The starting design was an antibody Fv modelled against a fungal cytochrome c oxidase subunit, with VH lying across a largely helical face and VL reaching a loop at its edge.

Target: MSDIKIETAPFDARFPHTNQTKHCWQNYVDYNKCITKNGEDFPACQQFFKAYRSLCPAEWTTKWDDAKDNGVLPFNLKP

Starting design: VH: QVQLVQSGAEVKKPGASVKVSCKASGYDFEAFKYHWVRQAPGQGLEWMGYIYPYYNSTEYNQKFKDRVTMTRDTSTSTVYMELSSLRSEDTAVYYCARAHDGSDGMKYWGQGTLVTVSS VL: DVVMTQSPLSLPVTLGQPASISCRSSQSLVRRNGDIPLHWFQQRPGQSPRRLIYKASERASGVPDRFSGSGSGTDFTLKISRVEAEDVGVYYCSQSFQKRPTFGGGTKVEIK

Structure prediction before any mutation:
Amino acid sequence: MSDIKIETAPFDARFPHTNQTKHCWQNYVDYNKCITKNGEDFPACQQFFKAYRSLCPAEWTTKWDDAKDNGVLPFNLKP
Amino acid sequence: QVQLVQSGAEVKKPGASVKVSCKASGYDFEAFKYHWVRQAPGQGLEWMGYIYPYYNSTEYNQKFKDRVTMTRDTSTSTVYMELSSLRSEDTAVYYCARAHDGSDGMKYWGQGTLVTVSS
Amino acid sequence: DVVMTQSPLSLPVTLGQPASISCRSSQSLVRRNGDIPLHWFQQRPGQSPRRLIYKASERASGVPDRFSGSGSGTDFTLKISRVEAEDVGVYYCSQSFQKRPTFGGGTKVEIK
């Protein structure tokens, strides 16, 4: 189903192994759920973007964004 | 309130370049894709490309790939589109448009910038 | 690239009457998650395009409820239940199923 390649450590982002990794994908998911529910202009969603931008390697978020745009991201982003 | 405010109209000669700016207001400038869409007089909409400021990455329509460059300045929340080697058929209104992802389409549009290319 | 074909090219309508615009894509626009990234834009004379409908059937904020979108797969329709004078303009469908969005050729709505 998912072709997402979450690589620089031996882990699958759907099943995170560290607190930092878990915080990264939690903020990514929370950002996307927030804007889906509240709209992309909702200021309270900004905190999640700032957090995942800081916590996540760009390689991961690039792959997640591509998967999201293709409808194959393994996370439910609907509120 | 989100607004996309573009630079003013330009008149250019064939062979010149033009650089159009699009200043975004609102939150999270980096989180969105900024598309450029042009419209020749009396014609439909033609997608030229986008820039994604967070990644500083671009995607270009192959038709324009060798002549278009899209850049951003995060400190001023501004994206730019530069089109070189202008031809008369490049006469058009150039729009910037903001989209969060591929599922929701282009939600906000700038006012458009008329670029006229004439000898 | 996905080719978007609109019909009709020109649509003269009587005020207060319904209008219907067709859009056909060269491939299915249904994602695995059920999303249908097919959008409708309105461009009034002298203005920028405005998003009317996204995801085939979702009405954008501030868009009157006389506008509705429908369809799935490759066949999509924009309907205006009762045309008003302010509805004059050109209507475009667009897909963002692929990385490179494309637009239909447009349908010019005029009051006859």

All structures here were computed, and every change in binding was a prediction, not a measurement. Numbering is sequential along each chain; binder residues are marked VH or VL, and unmarked residues belong to the target.

CDR-H1 covered P43, Q46 and F49, with salt bridges from VH E30 to R53 and VH K33 to D69. In CDR-H2, VH Y55 lay against A58, T61 and T62. CDR-H3 met Y31, I35 and the acidic pair E40 and D41, while CDR-L1 followed D69 through V72. This design was the first template, the best design so far on which each mutant was built.

The first mutant combined Y to L at VH position 27, Y to F at VH 55, D to Q at VH 101 and R to A at VL 32, and was predicted to be severely damaging. It could not be placed reliably on the target. VH Y55 had hydrogen-bonded to T61, T62 and D65, so losing its hydroxyl may have mattered, but no swap was isolated.

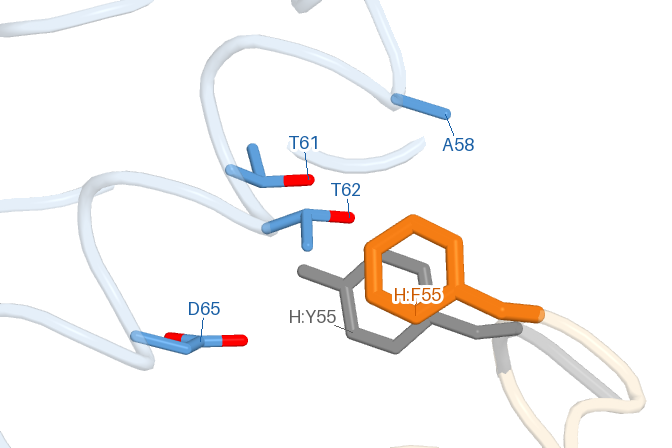
Y to F at VH 55 near target A58, T61, T62 and D65, with the old side chain gray, the new orange and the target blue. In every panel, a dashed line is a polar contact in that particular model; some don't hold up in repeat predictions, and the text doesn't count them.

R to E at VL position 32, on its own, underperformed in silico. The arginine had rested on V72, whereas the glutamate only grazed G71 and the Fv sat differently.

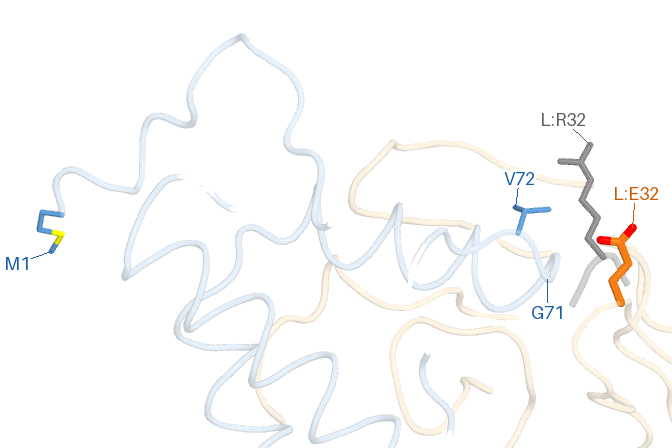
R to E at VL 32 near target G71 and V72.

H to F at VH position 100 was predicted to be advantageous and became the template. The phenylalanine kept the histidine's contacts with Y31, I35 and E40 and added N32. A larger, nonpolar ring probably suited the hydrophobic surface of Y31 and I35. VH D28 gained a hydrogen bond to Y31. D41 lost its salt bridges to VH R98 and VH K107 and its hydrogen bond to VH Y108, but picked up VH Q1 and VH Y27.

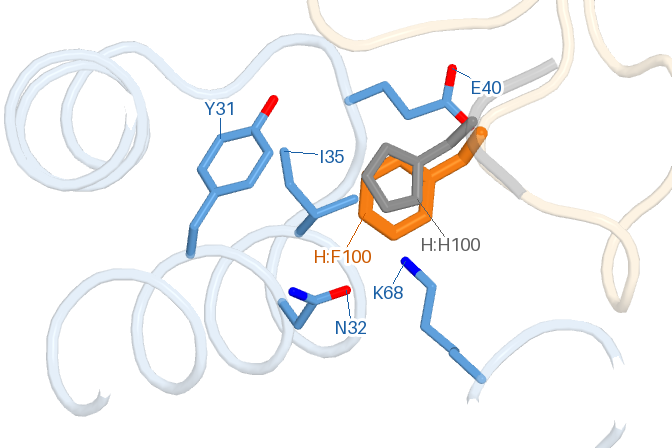
H to F at VH 100 among target Y31, N32, I35 and E40.

Swapping A to R at position 31, F to Y at 100, D to V at 101 and D to Y at 104, all in VH, was expected to hurt badly. No dependable pose emerged. Crowding where VH A31 had met Y31 and F49 was one possible cause, and losing the salt bridge from VH D101 to K68 another.

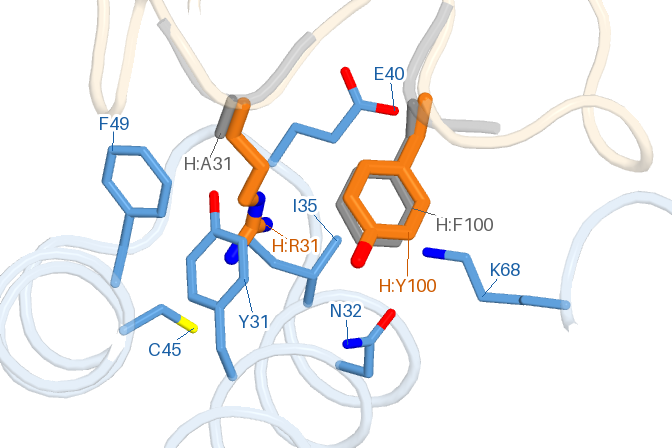
F to Y at VH 100 and A to R at VH 31, overlaid on the template's pose near target Y31, I35 and F49.

D to E at VH position 101 with G to L at VH 102 was predicted to stabilize the complex, and both were carried forward. The glutamate still lay against K68 and near the like-charged D69, but lacked the aspartate's salt bridge. The leucine kept the glycine's backbone hydrogen bond to D69 and added packing against it. That extra surface may have offset the contacts CDR-L1 lost with D69, G71 and V72, though neither swap was tested alone.

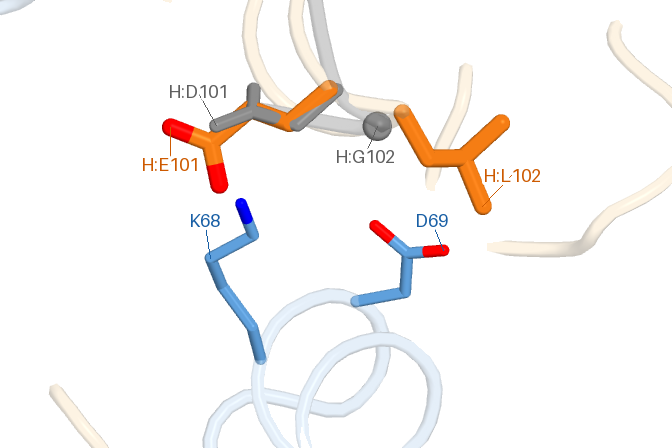
D to E at VH 101 and G to L at VH 102 beside target K68 and D69.

A VH mutant with Y to L at position 27, Y to W at both 52 and 55, and Y to R at 108 scored far below the template in silico. Its position on the target was uncertain. The tyrosines had covered much of the site, and tryptophans may have been unable to reproduce the hydrogen bonds of VH Y52 and VH Y55 to D65.

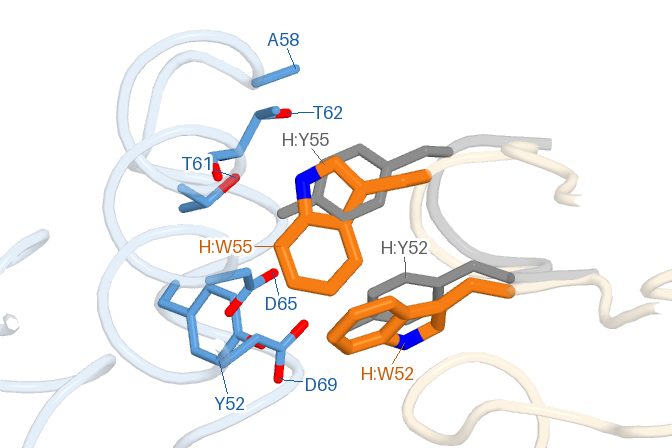
Y to W at VH 52 and VH 55, overlaid on the template's pose near target T61, T62 and D65.

K to R at VH position 33, together with R to L at VL 31, R to E at VL 32 and I to T at VL 36, was expected to help and gave the next template. VH R33 preserved the salt bridge to D69. VL L31 gave up the arginine's hydrogen bond to the D69 backbone and lay against N70 and G71, VL E32 settled on V72, and VL N33 gained a backbone-to-backbone hydrogen bond with G71. VL 36 made no lasting contact either way, and VH L102 lost its hydrogen bond to D69. CDR-L1 seemed to fit the loop more closely. Since VL E32 had underperformed alone, its effect may have depended on its neighbors.

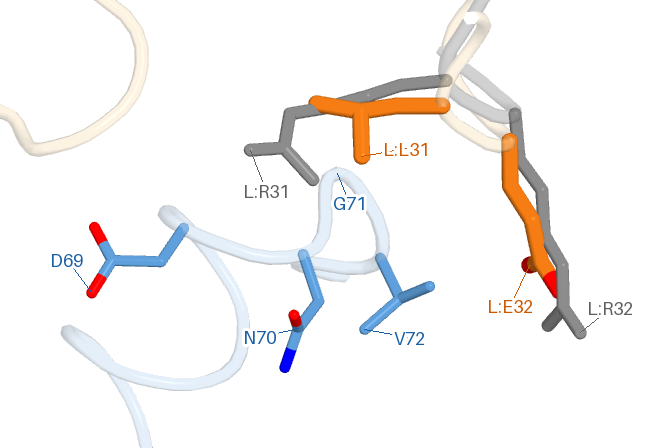
R to L at VL 31 and R to E at VL 32 along target D69 through V72.

Reverting F to H at VH position 100 was predicted to destabilize the complex. Histidine held I35 but lost Y31 and N32, and VH D28 lost its hydrogen bond to Y31. VH L102 regained its bond to D69, evidently too little to compensate.

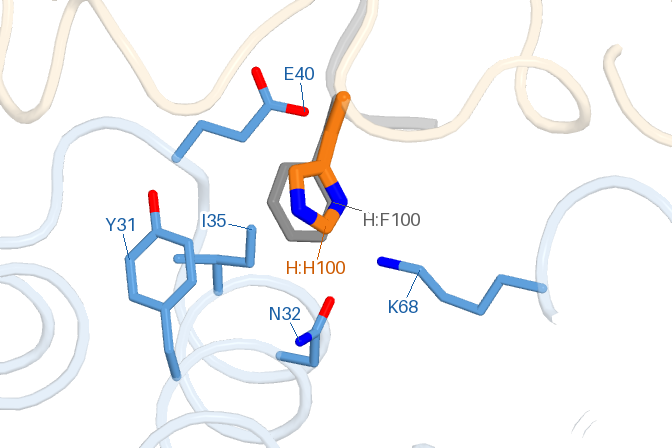
F to H at VH 100 near target Y31, N32 and I35.

Y to M at VH position 27, D to R at VH 28, N to R at VH 56 and E to Q at VL 32 together underperformed by a wide margin in silico. Methionine kept P43 and Q46 but not the tyrosine's contacts with D41 and F42. VH R28 traded the hydrogen bond to Y31 for bonds to the E40 and F42 backbone, and VH Q1 and VH V2 left D41. VL Q32 stayed on V72, and VH 56 stayed clear. New salt bridges elsewhere apparently did not repay the disturbance around CDR-H1.

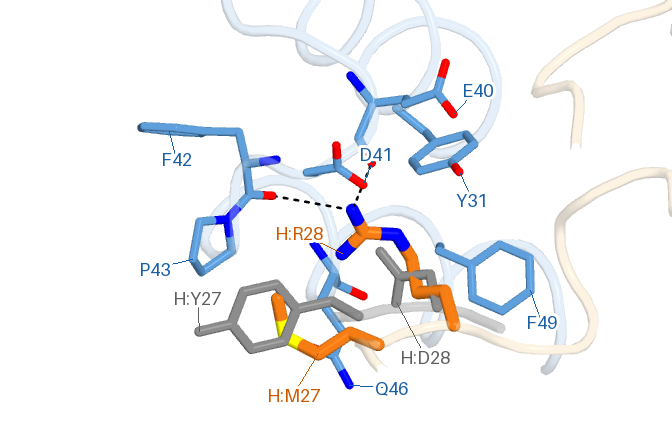
D to R at VH 28 and Y to M at VH 27 near target Y31, D41, F42 and Q46.

F to Y at VH position 100 was predicted to be damaging. The tyrosine hydrogen-bonded to N32 and touched I35 and E40, but lost Y31. With the histidine result, this suggested that nonpolar packing across Y31 and I35 was worth more than added polarity.

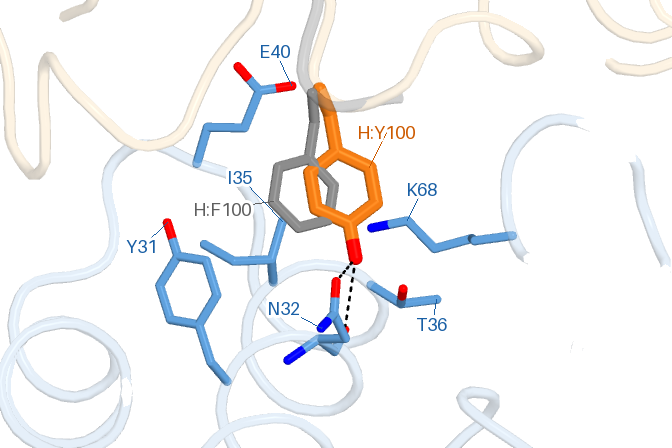
F to Y at VH 100 near target Y31, N32, I35 and E40.

A CDR-H3 mutant with F to Y at VH position 100, E to Q at 101, L to G at 102 and D to N at 104 was expected to hurt considerably. VH Y100 again missed Y31. VH Q101 hydrogen-bonded to K68, VH G102 exchanged packing on D69 for a backbone hydrogen bond, and VH 104 remained out of contact. Hydrogen bonds again seemed a poor substitute for packing.

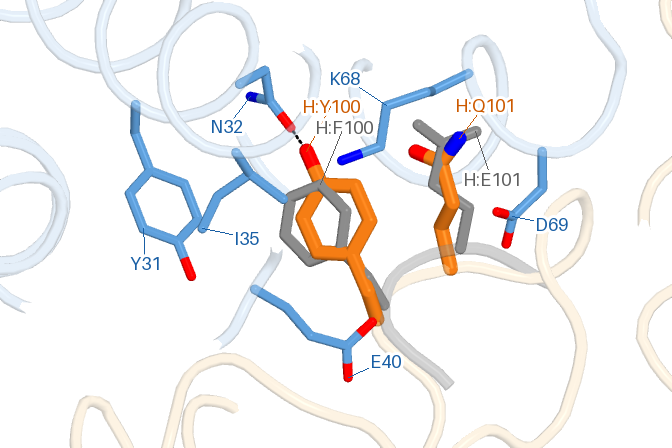
F to Y at VH 100 and E to Q at VH 101 near target N32, I35 and K68.

R to I at VH position 33 was predicted to destabilize the complex severely. The swap removed the salt bridge to D69, and no trustworthy pose remained, suggesting that this charge pair anchored the Fv.

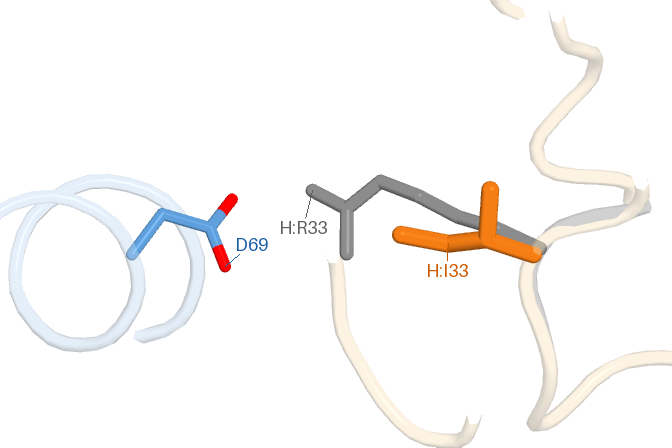
R to I at VH 33, overlaid on the template's pose beside target D69.

With Y to K at position 27, D to A at 28, N to R at 56 and Y to P at 108, all in VH, the mutant scored far lower in silico. VH K27 left the patch from D41 to Q46, VH A28 only brushed Q46, VH P108 lost E40, and VH 56 still made no contact. The lost coverage probably outweighed new salt bridges to E40 and D41.

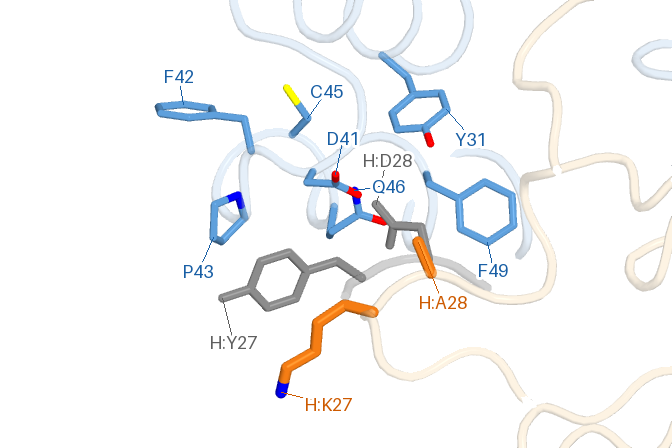
D to A at VH 28 and Y to K at VH 27 near target Y31, P43, Q46 and F49.

A to R at VH position 31, Y to N at VH 54, Y to K at VH 55 and E to S at VL 32 were jointly predicted to be very damaging. VH R31 bridged to D65 but approached the positive K68. VH N54 left R53 for T61 and T62, while VH K55 abandoned the tyrosine's hydrogen-bond network and touched only E59. VL S32 traded V72 for the G71 backbone. Losing the CDR-H2 rings was a plausible, unisolated cause.

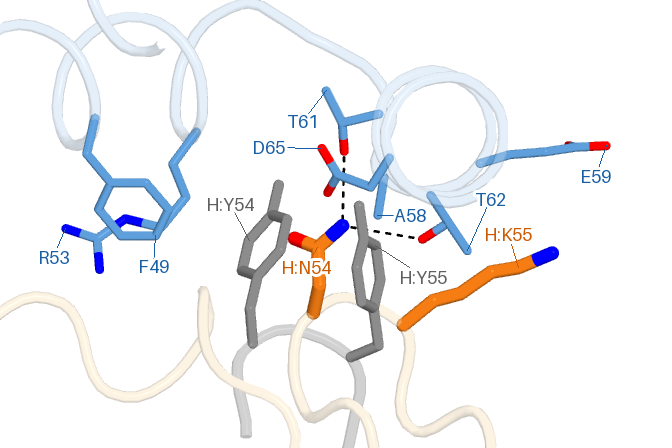
Y to K at VH 55 and Y to N at VH 54 near target R53, E59, T61 and T62.

Combining A to M at VH position 31, F to H at VH 100, L to R at VL 31 and E to R at VL 32 underperformed heavily in silico. The swaps altered the packing at Y31, F49 and N70 through V72 at once, and without a credible pose their effects could not be separated.

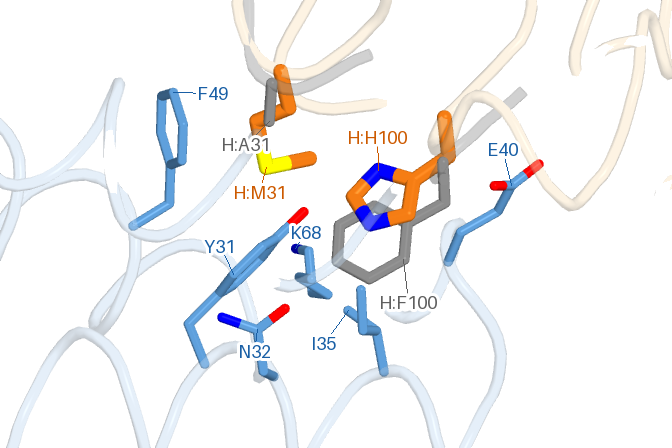
F to H at VH 100 and A to M at VH 31, overlaid on the template's pose near target Y31, I35 and F49.

R to M at VH position 33 was expected to hurt greatly. Like isoleucine, methionine could not pair with D69 and yielded no reliable pose, so a long, flexible side chain apparently could not replace the charge.

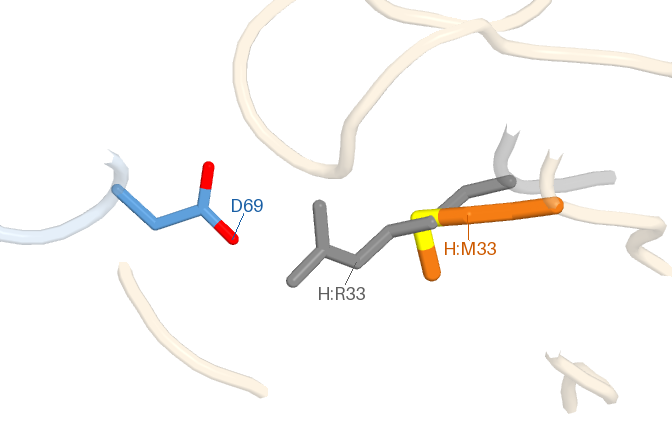
R to M at VH 33, overlaid on the template's pose beside target D69.

Y to D at VH position 54 scored below the template in silico. The aspartate stayed against R53 and added a salt bridge, but VH Y55 lost its hydrogen bond to the T62 backbone, VH E30 lost F49 and VH Y27 lost F42. The ring may have helped seat its neighbors.

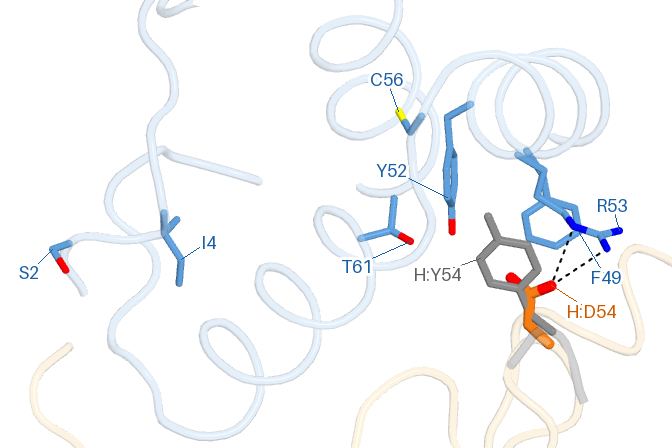
Y to D at VH 54 near target F49, R53 and T61.

E to Q at VL position 32 with N to S at VL 33 was predicted to be damaging. Both kept their predecessors' contacts with V72 and G71, and only the packing of VL L31 on G71 disappeared, so the contacts explained little.

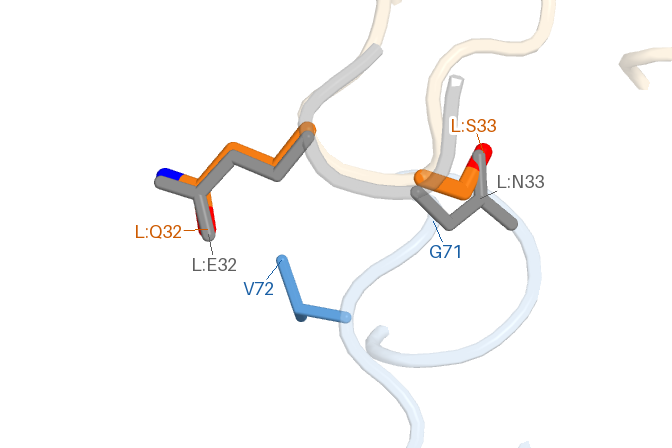
E to Q at VL 32 and N to S at VL 33 beside target G71 and V72.

The best design overall carried VH R33, F100, E101 and L102 with VL L31, E32 and T36. It far outperformed the start in silico, with a confidently modelled interface.

Final design: VH: QVQLVQSGAEVKKPGASVKVSCKASGYDFEAFRYHWVRQAPGQGLEWMGYIYPYYNSTEYNQKFKDRVTMTRDTSTSTVYMELSSLRSEDTAVYYCARAFELSDGMKYWGQGTLVTVSS VL: DVVMTQSPLSLPVTLGQPASISCRSSQSLVLENGDTPLHWFQQRPGQSPRRLIYKASERASGVPDRFSGSGSGTDFTLKISRVEAEDVGVYYCSQSFQKRPTFGGGTKVEIK

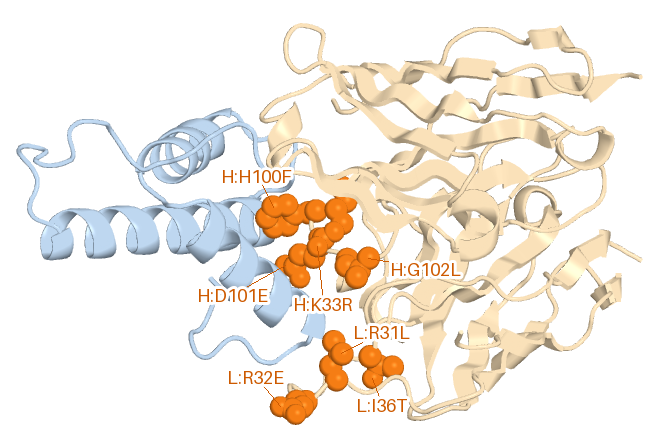
The final complex, with the target pale blue, the binder pale orange and side chains that differ from the start as orange spheres.

The predictions most clearly favored a positive side chain at VH 33 facing D69, phenylalanine at VH 100 across Y31, N32 and I35, and tyrosine over aspartate at VH 54 against R53. Combined swaps gave less direct support for VH Y27 and VH D28 over the patch from Y31 to F49, a small residue at VH 31, and tyrosines at VH 52 and VH 55 for hydrogen bonding around T61, T62 and D65. VH E101 with VH L102 suited K68 and D69, while VL L31, E32 and N33 together suited the N70 to V72 loop. The predictions argued against neutralizing VH 33, putting a polar ring at VH 100, replacing several interface tyrosines at once, or giving up established packing for an extra salt bridge or hydrogen bond.